Tuning an antibody against a Clostridium helix-turn-helix regulator

The target was a helix-turn-helix transcriptional regulator from Clostridium: MFSNLKTLRIDNSISVDQMKDLLGLKTKAAYYKKESGSVKFTLHEAKKISDFFKLSIEQIFFDSHVPNKNYNTII

The starting binder was an antibody Fv: VH: EVKLLESGGGLVQPGGSLKLSCAASGFAFRFFWMNWVRQAPGKGLEWIGEIDATGTTINYTPSLKDKFIISRDNAKNTLYLQMIKVRSEDTALYYCVRDLNIISGLQSWGQGTLVTVSA VL: QAVVTQESALTTSPGETVTLTCRSSTGAVTDGHYANWVQEKPDHLFTGLIGGTSYRTPGVPARFSGSLIGDKAALTITGAQTEDEAIYFCALLYSNLWVFGGGTKLTVL

Here is the predicted structure of the unmutated complex.
Amino acid sequence: MFSNLKTLRIDNSISVDQMKDLLGLKTKAAYYKKESGSVKFTLHEAKKISDFFKLSIEQIFFDSHVPNKNYNTII
Amino acid sequence: EVKLLESGGGLVQPGGSLKLSCAASGFAFRFFWMNWVRQAPGKGLEWIGEIDATGTTINYTPSLKDKFIISRDNAKNTLYLQMIKVRSEDTALYYCVRDLNIISGLQSWGQGTLVTVSA
Amino acid sequence: QAVVTQESALTTSPGETVTLTCRSSTGAVTDGHYANWVQEKPDHLFTGLIGGTSYRTPGVPARFSGSLIGDKAALTITGAQTEDEAIYFCALLYSNLWVFGGGTKLTVL
């Protein structure tokens, strides 16, 4: 589940139809499967999403609270 | 129910400083680029600058770069504008504006806070 | 530095179609300028209408549309209403800089 992506879509008032069209997908279900994590995004799809929201792939698709350097990292 | 509420405006003397705040609610503030825009009395809009979602990238209108510092605190959902050595031409309404995405752009506006620079 | 130019004032009547334009000093306006249109009503109430040339912000009445006409961005109000009397600003994105036009005062009589 890509919860940051879902939050971004909702907070931008963007429909799943619009996200589907942004990625060139044929169906809403195809987009939902990717957003849920059931089907992978391609690199091109991730870049389109990154460019659209003006956020890094890390900000959209990954938890960036704490960099993974070592166990018990202090940052 | 997106809300942007500017505050911290008021009367300030020439050469003084002032820090404006914009309290954001109704959306995940940490994911959005934010902007400051001003309108002097009887004039049009002037874009001051923008700040990215993490506060890492800050861009200003070049002629205004030395007059303002934009910052944000994502833990407090607050955008800031520090005004430096204000002059009478800085008298204006100052607006907080959310940038939604690369296509939609500058679509969510606050109510503005008035800064009056007077001796 | 780029200059964005709009008509200073336009007058229309209820039910008429009116088009406001937005010109760039650097050449033709393209989709790459991501033209924005915002409405100012009394007292200094700003509402976003259009972004990315033609994308209507959710909740904005369908009578507002955006396009490119010739070398300009355009805001068209199809069937103007008296509440559309306002000041309309366009903004164009130049790399990392937004530049606002001077605004068009629309009078609906």

The site centered on two largely helical stretches of the target, N4 to Q18 and F52 to Q59. At the start, heavy-chain CDR-H1 lay against target N4, T7, L8, D11, N12, K54 and L55, while CDR-H3 met target D11, N12, F52 and K54. Light-chain Y55 and P58 touched target Q18 and S13, respectively. Residues are numbered sequentially along each chain.

All structures and outcomes here were computed, and none has been checked by experiment. Each candidate was built on, and compared with, the best design so far, called the reference.

1. Heavy-chain L100->Y brought a large predicted loss in complex formation. The leucine, in CDR-H3, had only grazed target N12, whereas tyrosine packed against that residue and hydrogen-bonded to its backbone. The added contacts did not explain the loss, though the ring may have fitted poorly within the loop. Leucine stayed.

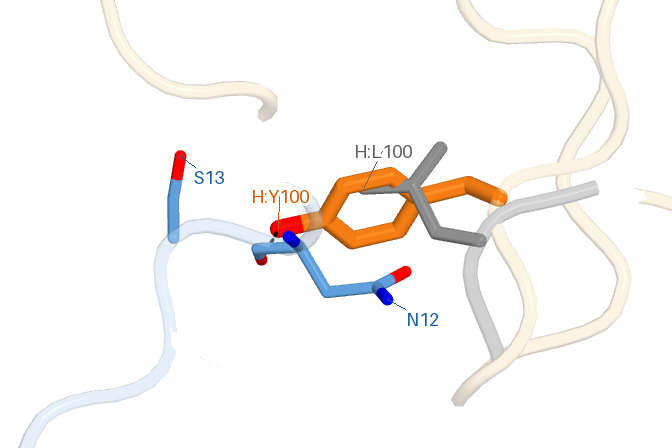
Heavy-chain L100->Y beside target N12 and S13, with the old side chain in gray, the new one in orange and target residues in blue. Each close-up shows one of several predicted models, with close polar atoms joined by dashes; only those that persist from model to model count as bonds in the text.

2. With heavy-chain I103->Q, the modelled grip on the target tightened. Both side chains rested against target F52 from CDR-H3, so the contacts offered no clear reason. Glutamine may have kept that packing while presenting a more comfortable, polar tip to water. This candidate became the reference.

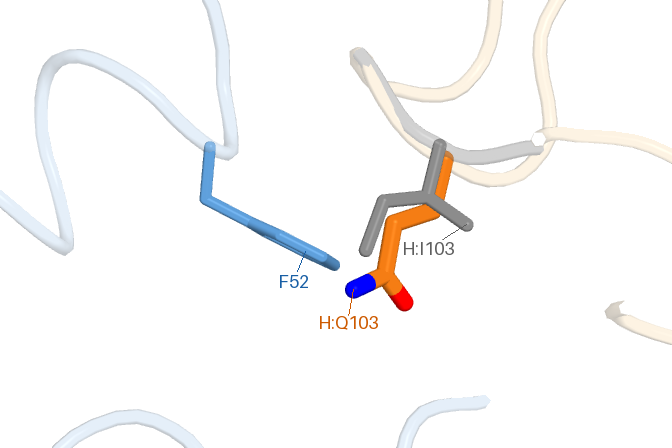
Heavy-chain I103->Q beside target F52.

3. By the model's reckoning, heavy-chain T54->D made a far weaker binder than the reference. The threonine, in CDR-H2, had brushed target Q59, and with aspartate the complex could not be placed reliably. A negative charge may have been unwelcome near acidic target residues such as E58. The swap was dropped.

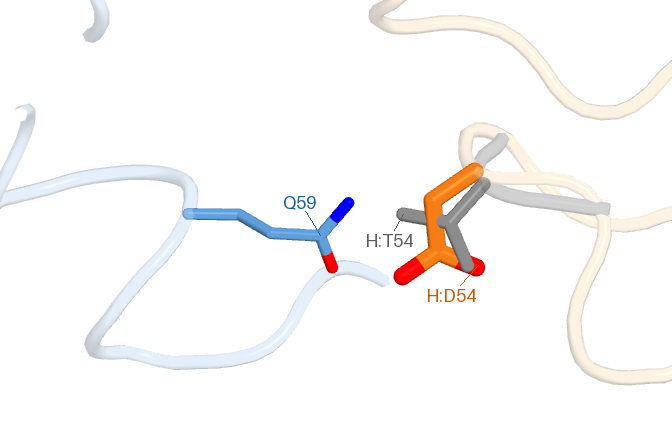
Heavy-chain T54->D near target Q59, with the variant laid onto the reference's pose.

4. The predicted effect of heavy-chain D99->Y on binding was favorable. The CDR-H3 aspartate had formed a salt bridge with target K54. Tyrosine packed against that lysine instead, while heavy-chain E50 took over the salt bridge and heavy-chain I102 lost its contact with it. The lysine plausibly gained a ring along its hydrocarbon stem without giving up a partner for its charge. The swap was carried forward.

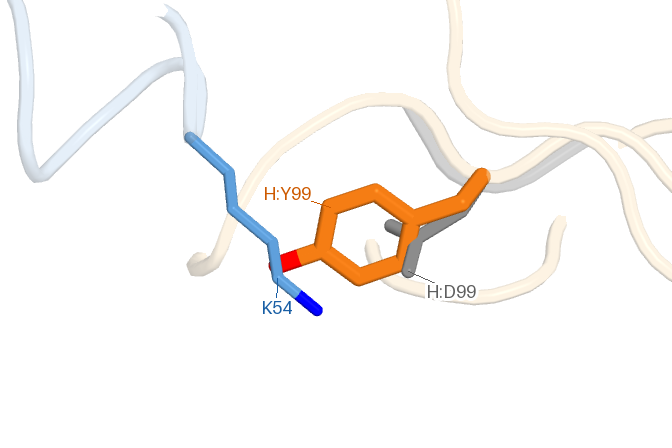
Heavy-chain D99->Y beside target K54.

5. With heavy-chain L100->V, predicted engagement with the target faded sharply. Leucine by now sat against target N12, as did valine after it, and heavy-chain N101 gained packing there too. Again the contacts did not account for the loss. Since a larger ring and a shorter, beta-branched side chain both fared badly, leucine's shape may have supported CDR-H3. The reference stood.

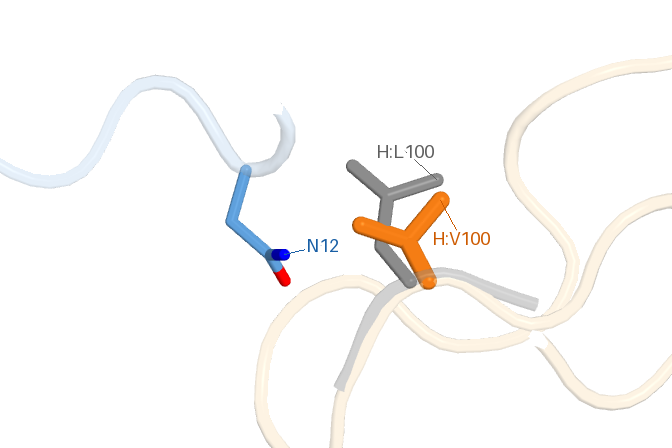
Heavy-chain L100->V beside target N12.

6. For heavy-chain N101->Y, the computed consequence was a steep loss in binding. The CDR-H3 asparagine had hydrogen-bonded to target N12 and nestled against target F52 and F53, linking both stretches of the site. The candidate had no dependable pose, but tyrosine was probably too bulky to reproduce that compact bridge. Asparagine was retained.

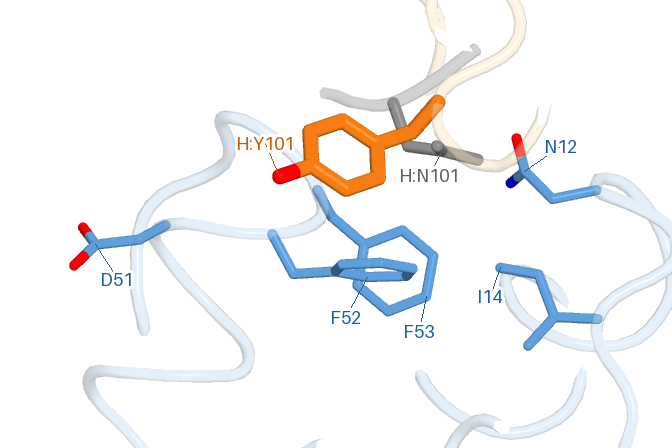
Heavy-chain N101->Y among target N12, I14, D51, F52 and F53.

7. The modelled grip of the heavy-chain R98->A candidate loosened greatly. This arginine, at the base of CDR-H3, had hydrogen-bonded to the backbone of target D11 in the starting design, though it only skimmed that residue in the reference. Alanine left the binding geometry uncertain and was discarded. So light a contact hardly explained the drop, suggesting a role for arginine's charge or its support of nearby loops.

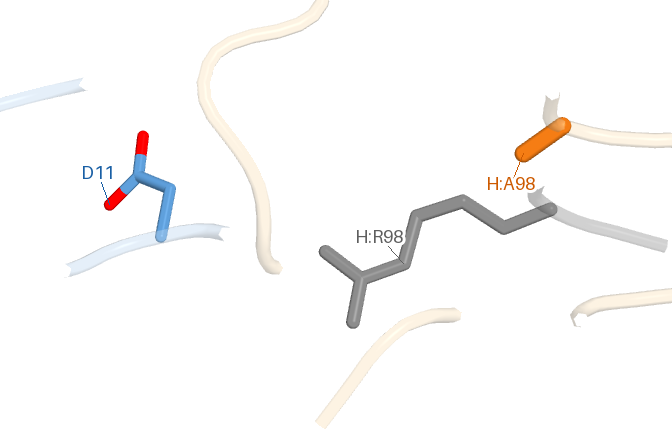
Heavy-chain R98->A near target D11.

8. The model judged heavy-chain R98->N a much weaker binder than the reference. A short, neutral amide replaced the arginine that had reached toward target D11, and no trustworthy arrangement of the complex emerged. Polarity alone was apparently no substitute for length or positive charge, and arginine stayed.

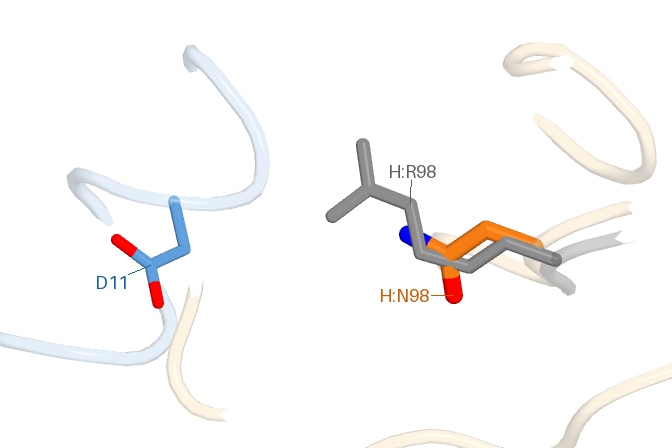
Heavy-chain R98->N near target D11.

9. Heavy-chain F27->R had a strongly unfavorable effect on predicted binding. The CDR-H1 phenylalanine had lain against target D11, but arginine found no lasting partner on the target despite its complementary charge. Heavy-chain F32 gained contact with target L8, while heavy-chain F31 lost target T7. Removing the ring may have unsettled the loop. The swap was set aside.

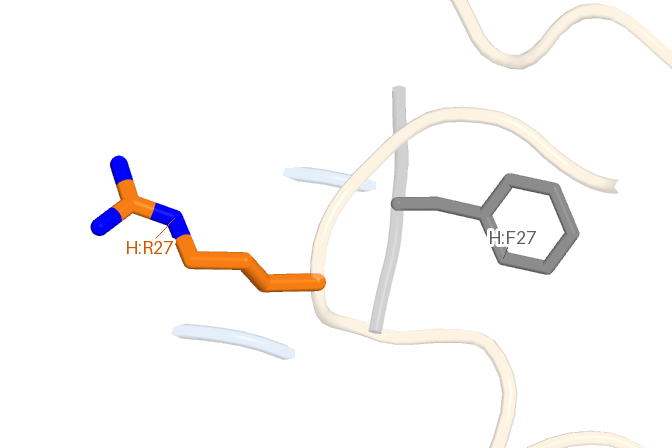
Heavy-chain F27->R, with the old binder laid onto the new pose and no target residue close enough to draw.

10. With heavy-chain R98->F, expected engagement fell away steeply. Arginine's glancing contact with target D11 gave way to a complex that could not be positioned with confidence. Aromatic bulk had now failed alongside small and polar replacements, which suggested that the position needed arginine's combination of reach and charge. The reference was unchanged.

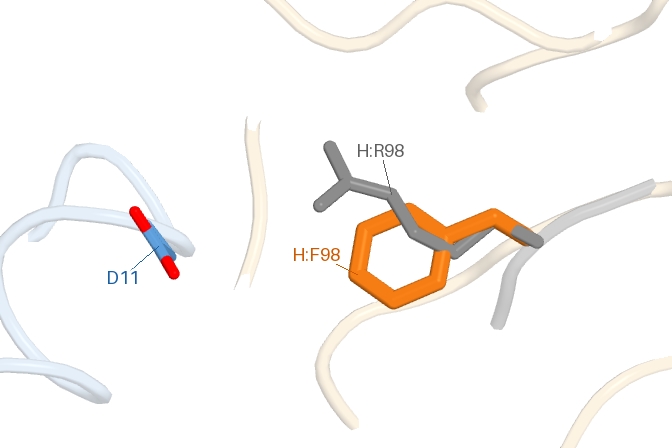
Heavy-chain R98->F near target D11, with the variant laid onto the reference's pose.

11. Heavy-chain Y99->A produced a large computed loss in complex formation. Tyrosine had flanked target K54, whereas alanine made no consistent target contact. Heavy-chain W33 lost both its packing against that lysine and its hydrogen bond to the lysine's backbone, and heavy-chain F27 slipped off target D11. Heavy-chain S104 gained a hydrogen bond to target K54, while heavy-chain I102 met target I14 and light-chain P58 met target S13, evidently without compensating. Tyrosine, which seemed to help organize its neighbors, was kept.

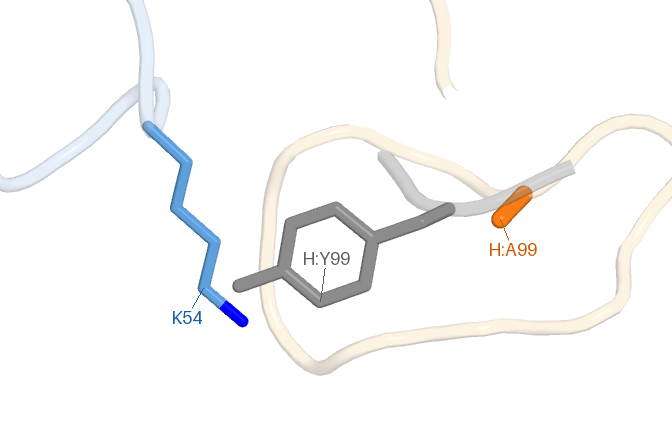
Heavy-chain Y99->A beside target K54.

12. After heavy-chain F31->L, the predicted grip grew firmer. The CDR-H1 phenylalanine had covered target N4, T7, L8 and L55, and leucine kept all but the last. Meanwhile, heavy-chain R30 gained a hydrogen bond to target N4, and heavy-chain F32 reached target L8. The smaller hydrophobic side chain may have let the loop settle better against the helix. This candidate became the reference.

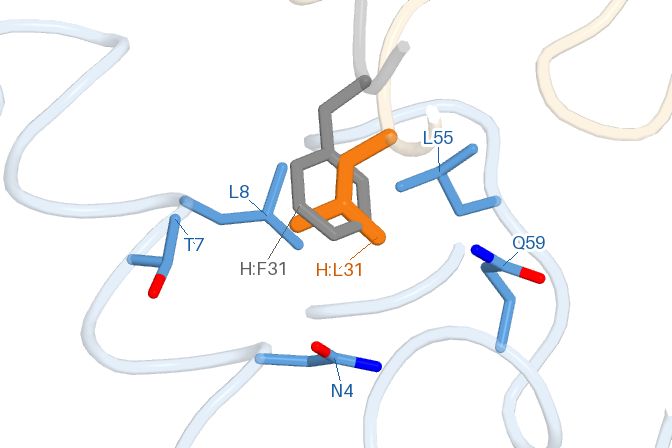
Heavy-chain F31->L among target N4, T7, L8, L55 and Q59.

13. In the model's estimate, heavy-chain F27->Y bound about as well as the reference. Either ring leaned on target D11, and the added hydroxyl found no hydrogen bond to the target. Taken with the arginine result, this suggested that the aromatic ring was the useful feature. Phenylalanine remained.

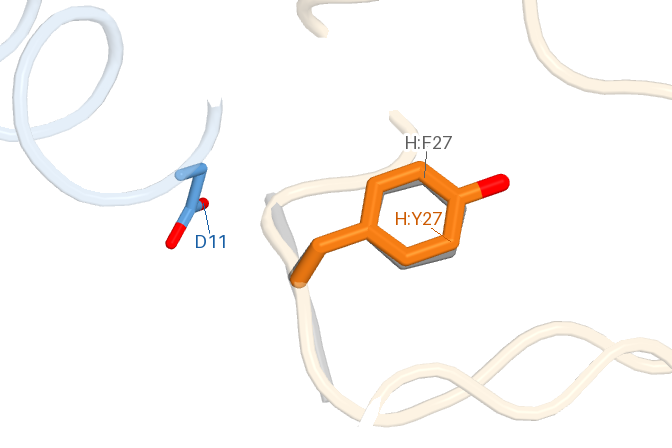
Heavy-chain F27->Y beside target D11.

14. The computed effect of heavy-chain T56->H on binding was essentially nil. Neither threonine nor histidine held a persistent target contact from this CDR-H2 position, which probably lay outside the working interface. The swap was not adopted.

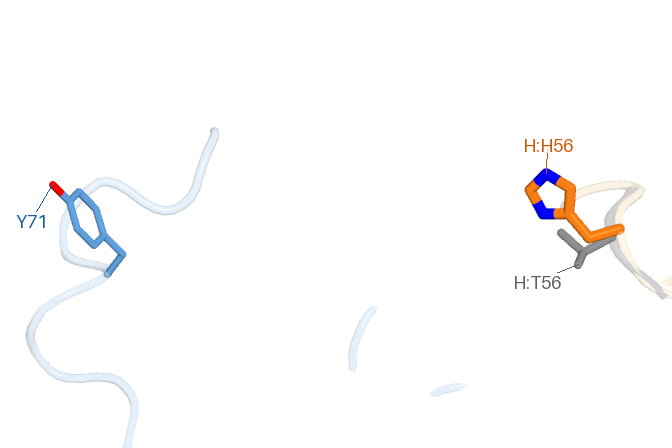
Heavy-chain T56->H with target Y71.

15. With heavy-chain T54->R, predicted engagement remained about steady. Threonine had packed against target Q59, and arginine kept that contact while adding a salt bridge to target E58. The cost of desolvating and ordering a flexible, charged side chain may have cancelled the benefit. Threonine stayed.

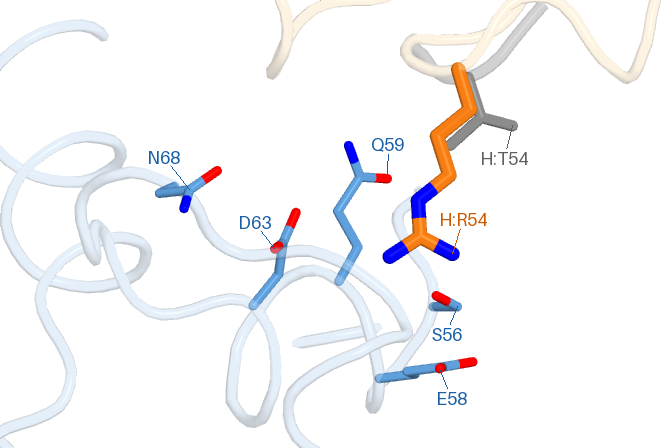
Heavy-chain T54->R among target S56, E58, Q59, D63 and N68.

The best design overall carried heavy-chain F31->L/D99->Y/I103->Q and was predicted to bind far better than the start: VH: EVKLLESGGGLVQPGGSLKLSCAASGFAFRLFWMNWVRQAPGKGLEWIGEIDATGTTINYTPSLKDKFIISRDNAKNTLYLQMIKVRSEDTALYYCVRYLNIQSGLQSWGQGTLVTVSA VL: QAVVTQESALTTSPGETVTLTCRSSTGAVTDGHYANWVQEKPDHLFTGLIGGTSYRTPGVPARFSGSLIGDKAALTITGAQTEDEAIYFCALLYSNLWVFGGGTKLTVL

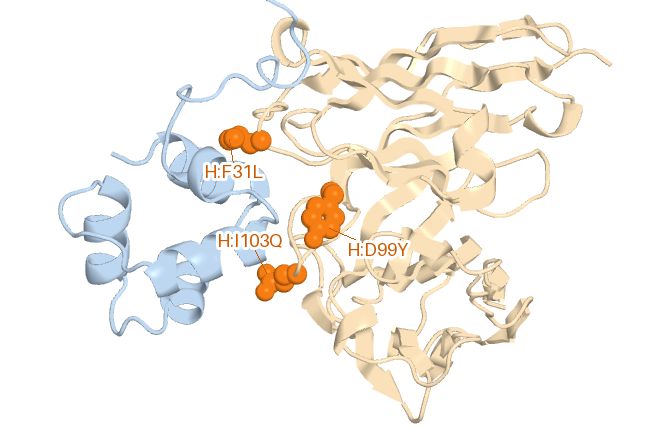
The final complex, with the target in pale blue, the binder in pale orange and the side chains changed by heavy-chain F31->L/D99->Y/I103->Q as orange spheres.

The predictions favored an interface carried by heavy-chain CDR-H1 and CDR-H3, with light-chain Y55 adding a hydrogen bond to target Q18. Against target N4, T7 and L8, they preferred leucine to phenylalanine at heavy-chain 31. Around target D11, they favored an aromatic ring at heavy-chain 27 and arginine at heavy-chain 98, which again hydrogen-bonded to the target backbone in the final design.

Across target N12 and F52, the preferred set was heavy-chain L100, a compact hydrogen-bonding N101 and a polar Q103, with heavy-chain I102 pairing backbone to backbone with target F52. Target K54 was best served by the rings of heavy-chain W33 and Y99, with heavy-chain E50 meeting its charge.

The predictions argued against replacing heavy-chain R98, resizing L100, putting a bulky ring at N101 or stripping the ring from F27 or Y99, and against aspartate at heavy-chain 54. They also gave no automatic reward for an extra hydrogen bond or salt bridge, which seemed to matter less than how a side chain fitted among its neighbors.